Engineer: The target is a HicB-like antitoxin of toxin-antitoxin system domain-containing protein, possibly just one domain of it: MKSYVFRVVIEEDSFEDGGQAYHAYCPALAGCHTWGHTSEEALVNIQEAVELYVEDLIESSGEIPTDPSKGAVEFDTPSVVVNV

The starting nanobody, numbered sequentially along the chain, is: QVQLVESGGALVQPGGSLRLSCAASGFTVSRAIMRWYRQAPGKEREWVATINGRRGLTAYEDSVKGRFTISRDDARNTVYLQMNSLKPEDTAVYYCAKQDGPTVSRYFKQSWGQGTQVTVSS

In silico complex, binder last:
């Protein structure tokens, strides 16, 4: 079993109508972006976007990025992420 | 041919409870980001809650946290909003929305239902 950890970025942004939004993206995964009405919503949505992106890569036999300088790390064993 | 039909809106007393339903067709709710919004008289439409695709993770607007719960029934392709401890300021038309396009898009559009009226008054 392999585990992957991806750094994400959340920043303030605006929806198309000018309302306040939060933009989340994954630097290691090109085009992996989402938006939310709060940082919490953006965070839960980017988690799904990363999972779907990685599933798509696996199904297409694409290589999963593991460059630590872009915030992507692969582990050969199960891993736990702790946020402090 | 995405369709969203809200139901369950009613007149209730303060402190009461309601459960709204959003019956979906033309797509699978467990593969989409689904949201509830509300629009009170004279106010702009505001976001209330989100449930995302496969994992069903949720997020809430601060004023409804602890009182409202978004959920879904994948077998019925239906999203719910359980509203407890209702207050007069919860009076609004409630809309179900589906995020269109891929979740990785920089911008998104939403498909909307027609809304269901919730009125909280004594």
């Amino acid at each position: 079993m392999k585990s992957y950890v991806f750094r994400v970025v959340i920043e303030e942004d605006s929806f198309e109508d000018g309302g306040q939004a939060y933009h989340a993206y994954c630097p290691a995964l090109a085009g992996c972006h989402t938006w939310g009405h709060t940082s919490e919503e953006a965070l839960v949505n980017i988690q799904e976007a990363v999972e779907l992106y990685v599933e798509d890569l696996i199904e297409s036999s694409g290589e999963i990025p593991t460059d630590p300088s872009k915030g992507a790390v692969e582990f050969d064993t199960p891993s736990v992420v702790v946020n402090v | 041919q995405v369709q969203l039909v809200e139901s369950g809106g009613a007149l209730v007393q303060p402190g009461g409870s309601l459960r709204l339903s959003c019956a979906a067709s033309g797509f699978t709710v467990s593969r989409a980001i689904m949201r509830w919004y509300r629009q009170a008289p004279g106010k702009e439409r505001e976001w209330v809650a989100t449930i995302n695709g496969r994992r069903g993770l949720t997020a809430y607007e601060d004023s409804v946290k602890g009182r409202f719960t978004i959920s879904r029934d994948d077998a019925r392709n239906t999203v719910y909003l359980q509203m407890n401890s209702l207050k007069p300021e919860d009076t609004a038309v409630y809309y179900c929305a589906k995020q269109d396009g891929p979740t990785v898009s920089r911008y998104f559009k939403q498909s909307w239902g027609q809304g269901t009226q919730v009125t909280v008054s004594s």

Analyst: Every structure and binding outcome here is predicted, and none is measured.

Engineer: What happens with R35H in CDR1, L57Q in CDR2 and T103V in CDR3?

Analyst: This variant is predicted to weaken binding. Neither it nor the starting nanobody can be placed reliably on the target, so there are no contacts to explain the difference. The starting design stays as the template.

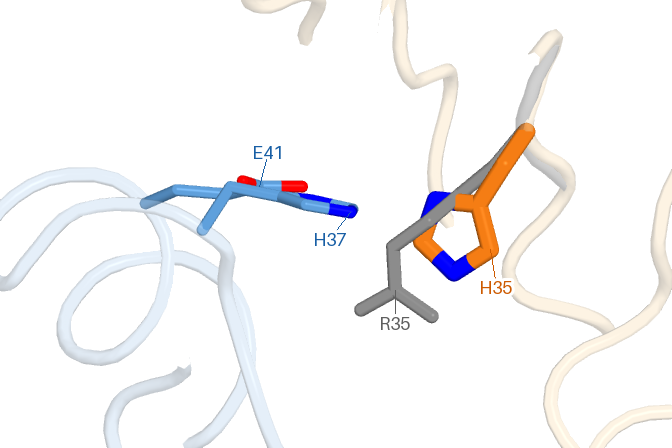
R35H near target His37 and Glu41, with the old binder laid onto the new pose, the old side chain in gray, the new one in orange and target residues in blue. These views use one predicted model apiece and draw its polar contacts as dashes; the description keeps to bonds found in a majority of the models.

Engineer: What about G53N with R55G, both in CDR2?

Analyst: The pair is computed to be unfavorable. It removes a positive charge and moves a flexible glycine along the loop, but the binding mode is still uncertain and so is the cause. Neither change is kept.

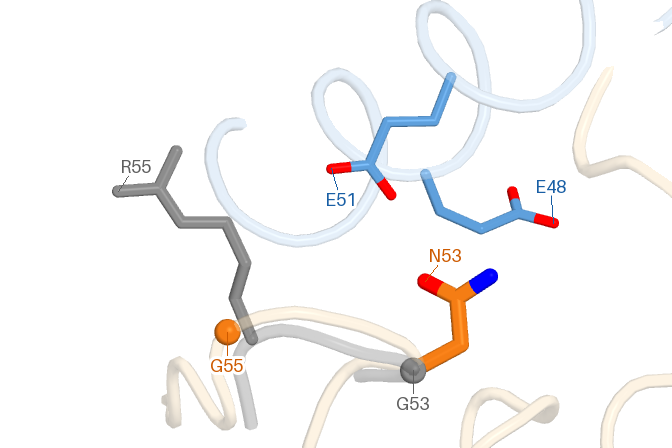
G53N and R55G near target Glu48 and Glu51, with the old binder overlaid on the new pose.

Engineer: How does T103Y in CDR3 fare?

Analyst: It is expected to enhance affinity. With threonine the nanobody has no dependable placement, whereas now it has one. Binder Tyr103 rests against target Cys32, Ala49 and Tyr53 and hydrogen-bonds to the backbone of that Tyr53. The large ring probably anchors the loop on this mostly nonpolar patch. This variant becomes the template.

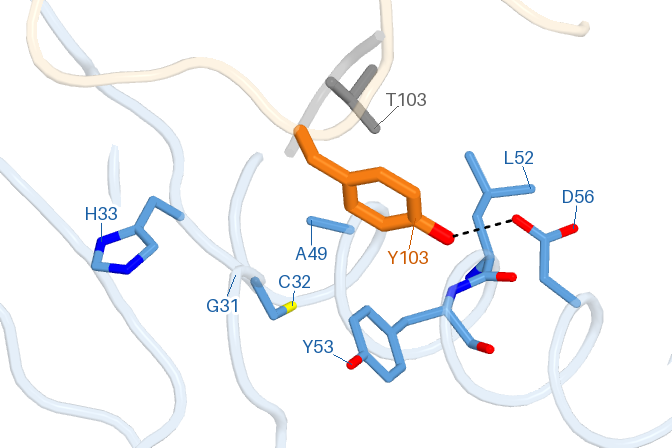
T103Y among target residues including Cys32, Ala49, Leu52 and Tyr53.

Engineer: And N52Y in CDR2, together with Y107I and F108N in CDR3?

Analyst: That is predicted to weaken binding greatly. In the template, binder Asn52 hydrogen-bonds to the backbone of target Val44 and touches target Glu48. Binder Tyr107 lies against target Glu16, and binder Phe108 against target Phe15, Trp35 and His37. The variant has no reliable placement. Crowding at position 52 or the loss of the CDR3 rings could be responsible, and the template stays.

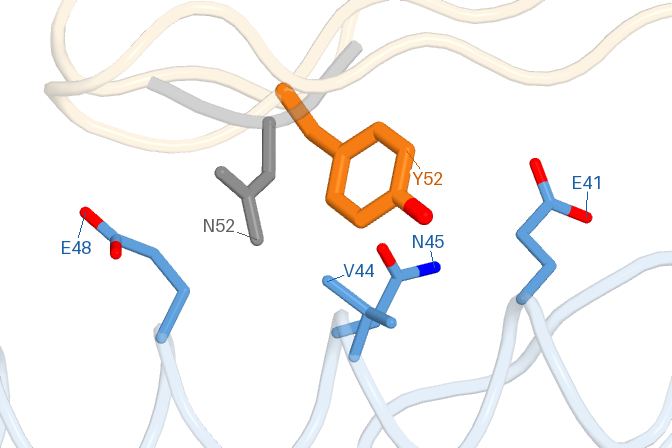
N52Y beside target Glu41, Val44, Asn45 and Glu48.

Engineer: What comes of N52S in CDR2 with V104G and F108L in CDR3?

Analyst: They are predicted to strengthen binding greatly, although each new residue does less on its own. Binder Ser52 loses the hydrogen bond to target Val44. Binder Gly104 only grazes the target, where valine had a backbone hydrogen bond with target His33 and leaned on target Thr34. Binder Leu108 keeps only target Phe15 among phenylalanine's partners.

The gains lie elsewhere. Binder Ile33 meets target Glu48, binder Leu57 meets target Gln47, and binder Arg106 pairs backbones with target Glu16, though binder Arg54 leaves target Leu52. Smaller side chains may let the loops settle better, but no single change can take the credit. All three enter the template.

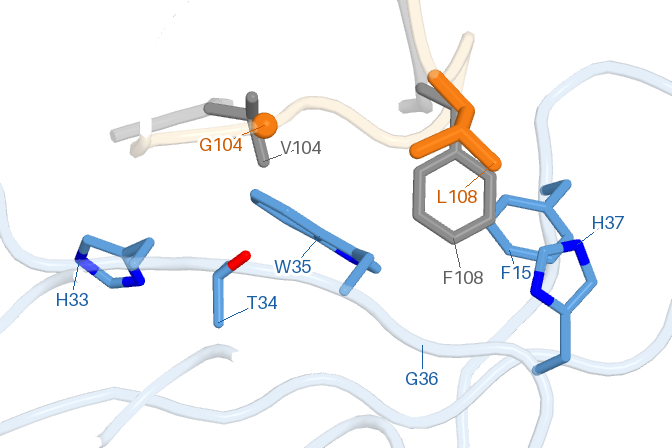
F108L and V104G with target Phe15 and the stretch from His33 to His37.

Engineer: What do V29I in CDR1 and G101D in CDR3 do?

Analyst: Together they are computed to be favorable. Neither position holds a steady contact with the target before or after, so the effect may be indirect, perhaps through loop shape. Binder Tyr103 gains a backbone hydrogen bond to target Thr34 and trades target Cys32 for Leu52, while binder Arg106 loses packing against target Asp13 and Phe15. Both changes are carried forward.

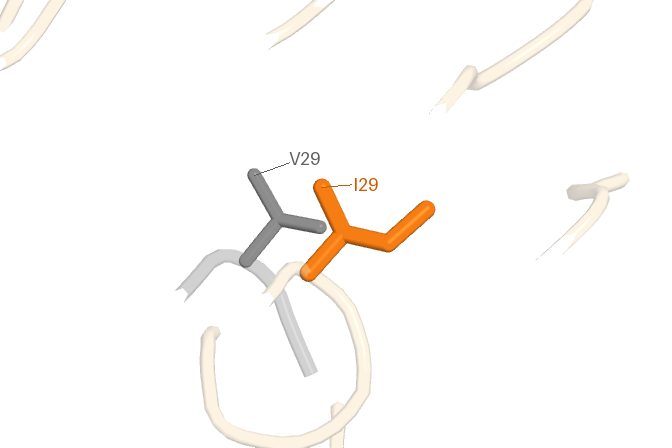
V29I, with no target residue near enough to be drawn.

Engineer: How about R35T in CDR1?

Analyst: It is expected to reduce affinity sharply. Binder Arg35 lies against target His37 and forms a salt bridge with target Glu41, while the short, neutral threonine makes no lasting contact. Binder Trp47 picks up a hydrogen bond to that glutamate, but binder Tyr37, Tyr103 and Arg106 lose hydrogen bonds. The site appears to need arginine's reach and charge, and the template keeps it.

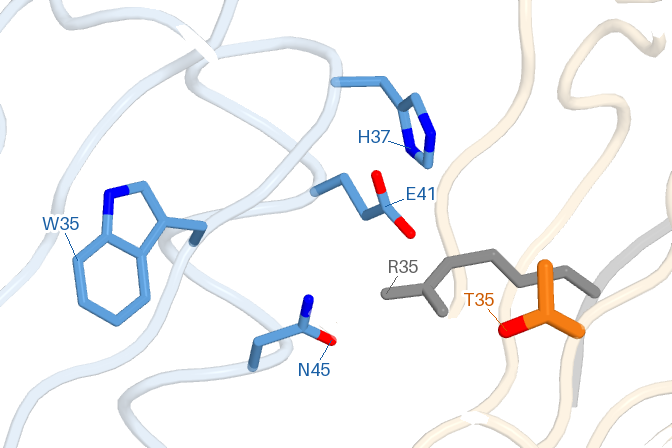
R35T with target Trp35, His37, Glu41 and Asn45.

Engineer: And S105W in CDR3?

Analyst: That change is computed to be unfavorable. Serine only brushes target Phe15 and Trp35, whereas tryptophan presses against target His23, His33, Thr34 and Trp35. Binder Leu108 also reaches target Trp35, but binder Arg106 loses it, and binder Tyr103 loses its hydrogen bond to target Thr34. The bulky ring may cost its neighbors more than it adds, so serine stays.

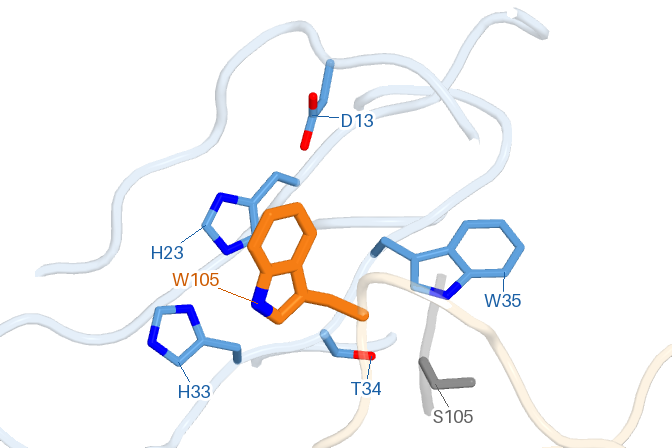
S105W near target Asp13, His23, His33, Thr34 and Trp35.

Engineer: What if S52N in CDR2 comes with Y103E and Y107N in CDR3?

Analyst: The combination is predicted to weaken binding. Binder Asn52 regains its hydrogen bond to target Val44, and binder Asn107 still touches target Glu16. Binder Glu103 keeps the backbone bond to target Thr34 but loses the ring's contacts with target Ala49, Leu52 and Tyr53. Among other losses, the salt bridge from binder Arg31 to target Glu55 goes. A carboxylate probably suits the nonpolar patch poorly, though its effect is not isolated here. The template is unchanged.

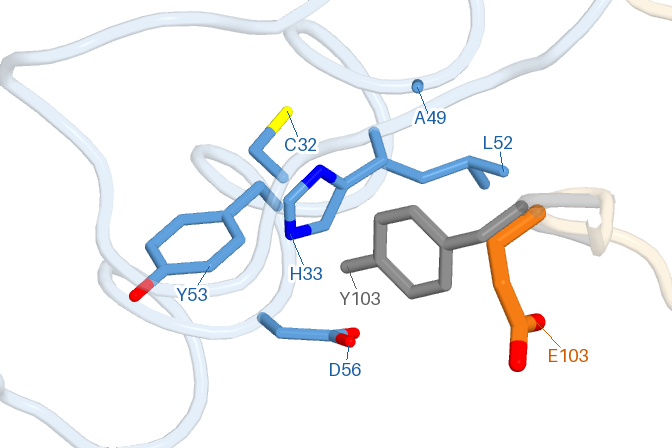
Y103E facing target residues including Ala49, Leu52, Tyr53 and Asp56.

Engineer: How does R35Y in CDR1 do alongside R55Y and T58W in CDR2?

Analyst: This set is computed to be highly unfavorable, and no trustworthy complex emerges. In the template, binder Arg35 and Arg55 form salt bridges with target Glu41 and Glu51 respectively, while binder Thr58 skims target Glu40 and Val44. Neutral rings probably cannot replace those charge pairs along an acidic helix, and their bulk may add to the cost. None is kept.

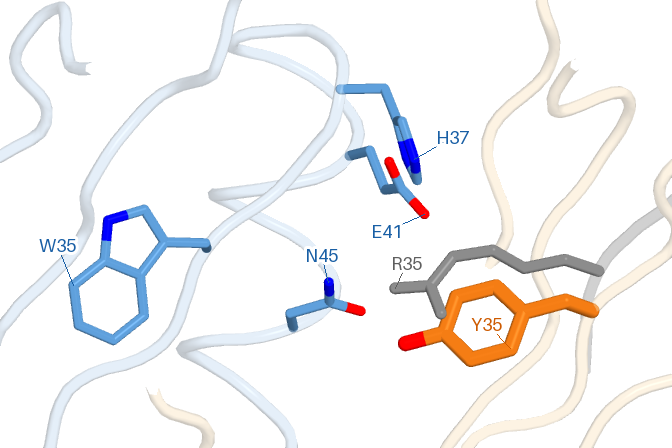
R35Y beside target Trp35, His37, Glu41 and Asn45.

Engineer: What about G53K in CDR2 with G104Y in CDR3?

Analyst: They are expected to reduce affinity greatly. Binder Gly53 hydrogen-bonds through its backbone to target Glu48, and binder Gly104 lightly touches target Thr34 and Trp35. With both enlarged, the nanobody no longer docks convincingly. One or both sites may lack room for a large side chain, even a positive one near a glutamate. The glycines stay.

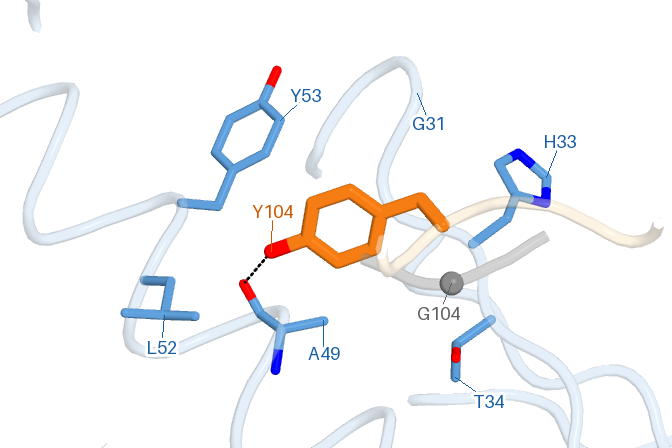
G104Y among target residues including His33, Thr34, Ala49 and Tyr53.

Engineer: What does R54S in CDR2 do alone?

Analyst: It is predicted to weaken binding substantially. Binder Arg54 lies along target Glu48 and Glu51 and forms salt bridges with target Glu48 and Glu55. Serine preserves only the backbone hydrogen bond to that Glu48. This points to the long, positive side chain as a major contributor, and it remains in the template.

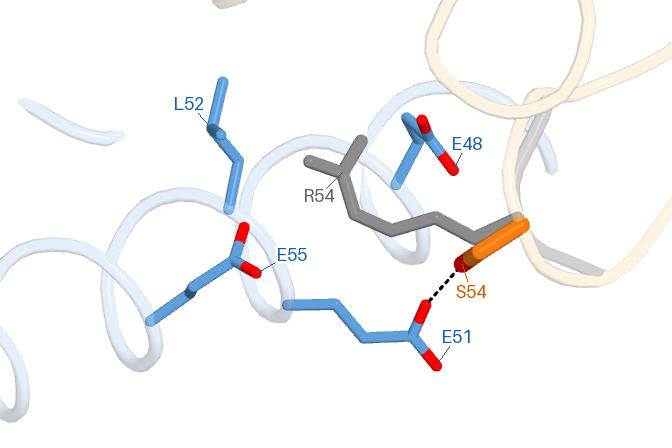
R54S with target Glu48, Glu51, Leu52 and Glu55.

Engineer: And R54D in CDR2 paired with G104A in CDR3?

Analyst: The pair is computed to be strongly unfavorable, and the placement becomes uncertain. Aspartate puts a negative charge where arginine bridged target Glu48 and Glu55, so repulsion is plausible. Alanine adds a methyl near target Thr34 and Trp35, but its share cannot be separated. Both changes are dropped.

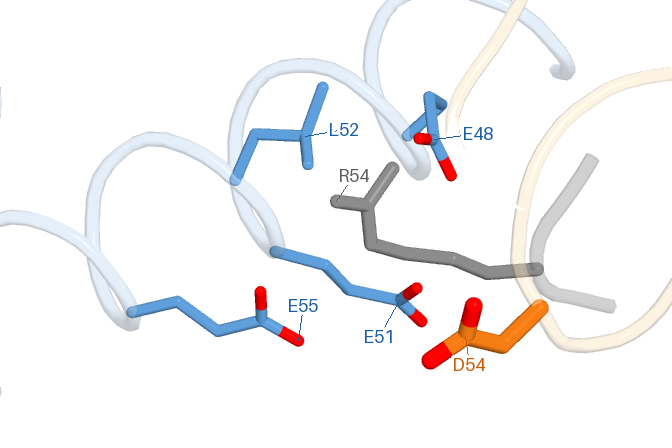
R54D near target Glu48, Glu51, Leu52 and Glu55.

Engineer: How does R54E fare by itself?

Analyst: This change is expected to reduce affinity steeply. Arginine's salt bridges are gone, and no dependable binding mode remains. Glutamate is longer than aspartate, yet brings the same charge to the target's glutamate cluster. Taken with the serine variant, this suggests that position 54 needs a positive charge and that merely avoiding a negative one is not enough. Arginine stays.

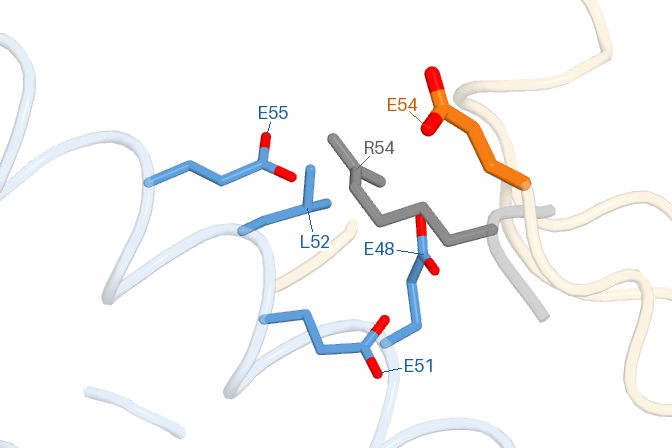
R54E beside target Glu48, Glu51, Leu52 and Glu55.

Engineer: What follows from L57V in CDR2 with Y103K and R106F in CDR3?

Analyst: The variant is predicted to weaken binding greatly. Binder Val57 keeps target Val44 but loses target Gln47, and binder Lys103 holds none of tyrosine's contacts. Binder Arg106 had a salt bridge with target Asp13, hydrogen bonds to the backbone of target Ser14 and Glu16, and packing against target Trp35. Phenylalanine, which has no charge or side-chain hydrogen-bond donor, hardly meets that surface.

The nanobody also shifts, gaining hydrogen bonds to target Trp35 and Glu48 while losing CDR1 contacts. The CDR3 losses seem the likeliest cause, and the template stands.

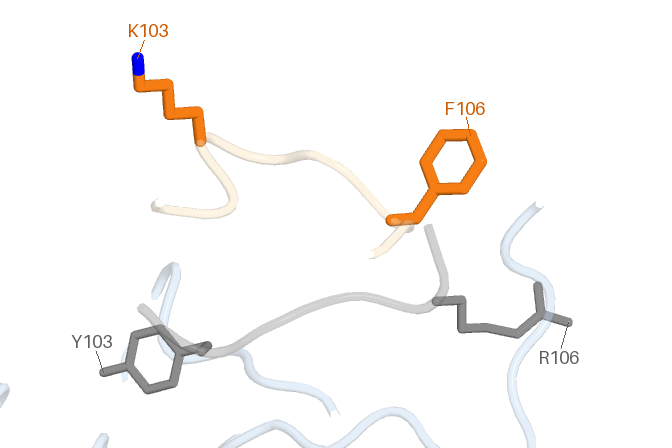
R106F and Y103K, with the old binder overlaid on the new pose and no target residue close enough to be drawn.

Engineer: What about S52T in CDR2?

Analyst: It is computed to be about neutral. Threonine's extra methyl turns serine's glancing touch on target Val44 and Glu48 into fuller packing, without an evident benefit. Either small hydroxyl side chain seems to fit, and the template keeps serine.

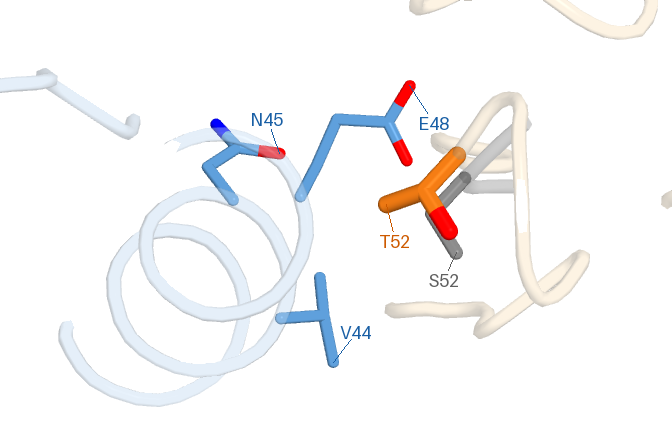
S52T with target Val44, Asn45 and Glu48.

Engineer: And A59T, also in CDR2?

Analyst: That is expected to reduce affinity. Alanine sits against target Glu40 and Glu41. Threonine keeps both, hydrogen-bonds to that Glu40 and reaches target Val44, while binder Arg106 gains contact with target Phe15. These added contacts do not explain the outcome. Alanine stays.

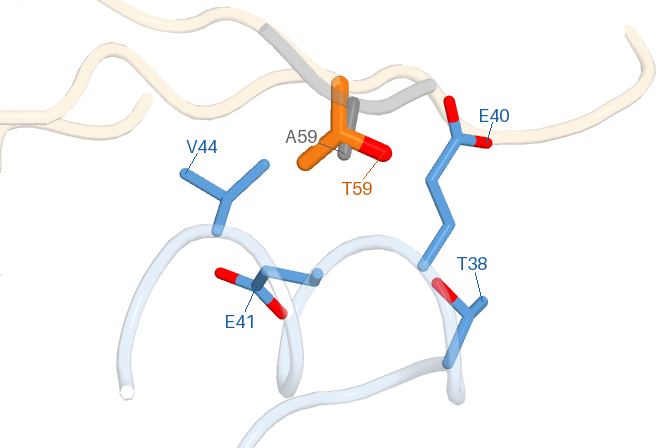
A59T near target Thr38, Glu40, Glu41 and Val44.

Engineer: What happens with Y103T, which restores the starting residue in CDR3?

Analyst: The reversal is predicted to weaken binding. Binder Thr103 keeps the backbone hydrogen bond to target Thr34 and still touches target Ala49, but no longer reaches target Leu52 or Tyr53. This agrees with T103Y and suggests that the ring's broad coverage is what helps. Tyrosine is retained.

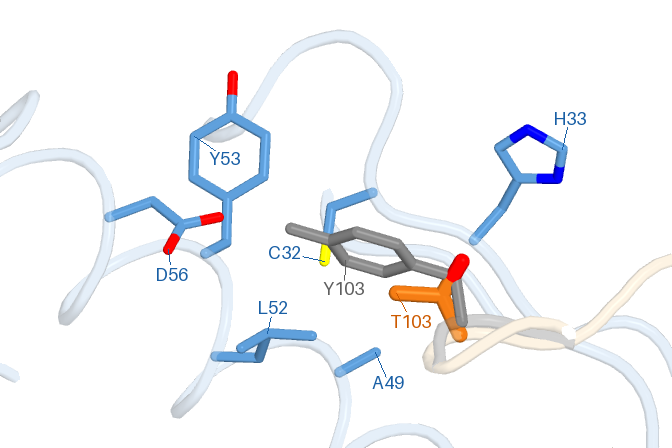
Y103T among target residues including Ala49, Leu52 and Tyr53.

Engineer: Which design comes out best overall?

Analyst: The template carrying V29I, N52S, G101D, T103Y, V104G and F108L. Together these changes are expected to enhance affinity greatly over the start, though the modelled interface is only moderately certain. Its sequence is: QVQLVESGGALVQPGGSLRLSCAASGFTISRAIMRWYRQAPGKEREWVATISGRRGLTAYEDSVKGRFTISRDDARNTVYLQMNSLKPEDTAVYYCAKQDDPYGSRYLKQSWGQGTQVTVSS

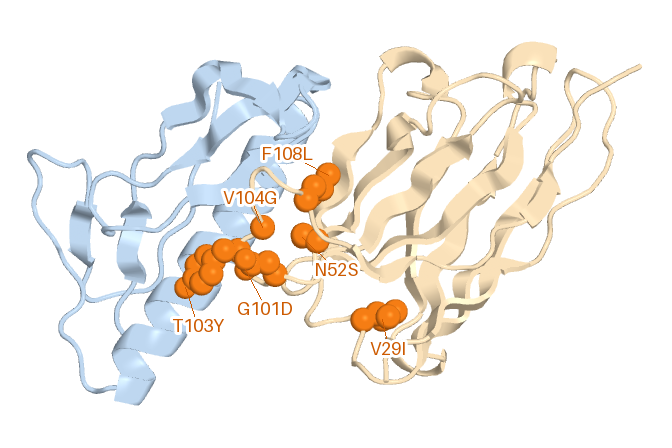
The whole final complex, with the target in pale blue, the binder in pale orange and the side chains that differ from the start as orange spheres.

Engineer: So what does this target want from a binder?

Analyst: The predictions favor long, positive side chains along its acidic helix. The clearest cases are binder Arg35 against target Glu41 and binder Arg54 against target Glu48 and Glu55. Binder Arg31, Arg55 and framework Lys65 add salt bridges to target Glu55, Glu51 and Glu40 respectively, and binder Arg106 holds the target stretch from Asp13 to Glu16, though no variant isolates these.

They also favor an aromatic ring at binder position 103, covering target Ala49, Leu52 and Tyr53. Binder framework Tyr37 and Trp47 add packing around target His37, as do binder Leu57 on the helix and binder Tyr107 and Leu108 on target Glu16 and Phe15. Between these anchors, small binder residues fare best: serine or threonine at 52, alanine at 59, serine at 105 and, less certainly, glycine at 53 and 104.

The predictions argue against removing the key arginines, facing the target's glutamates with acidic residues, and adding bulk simply to gain contacts.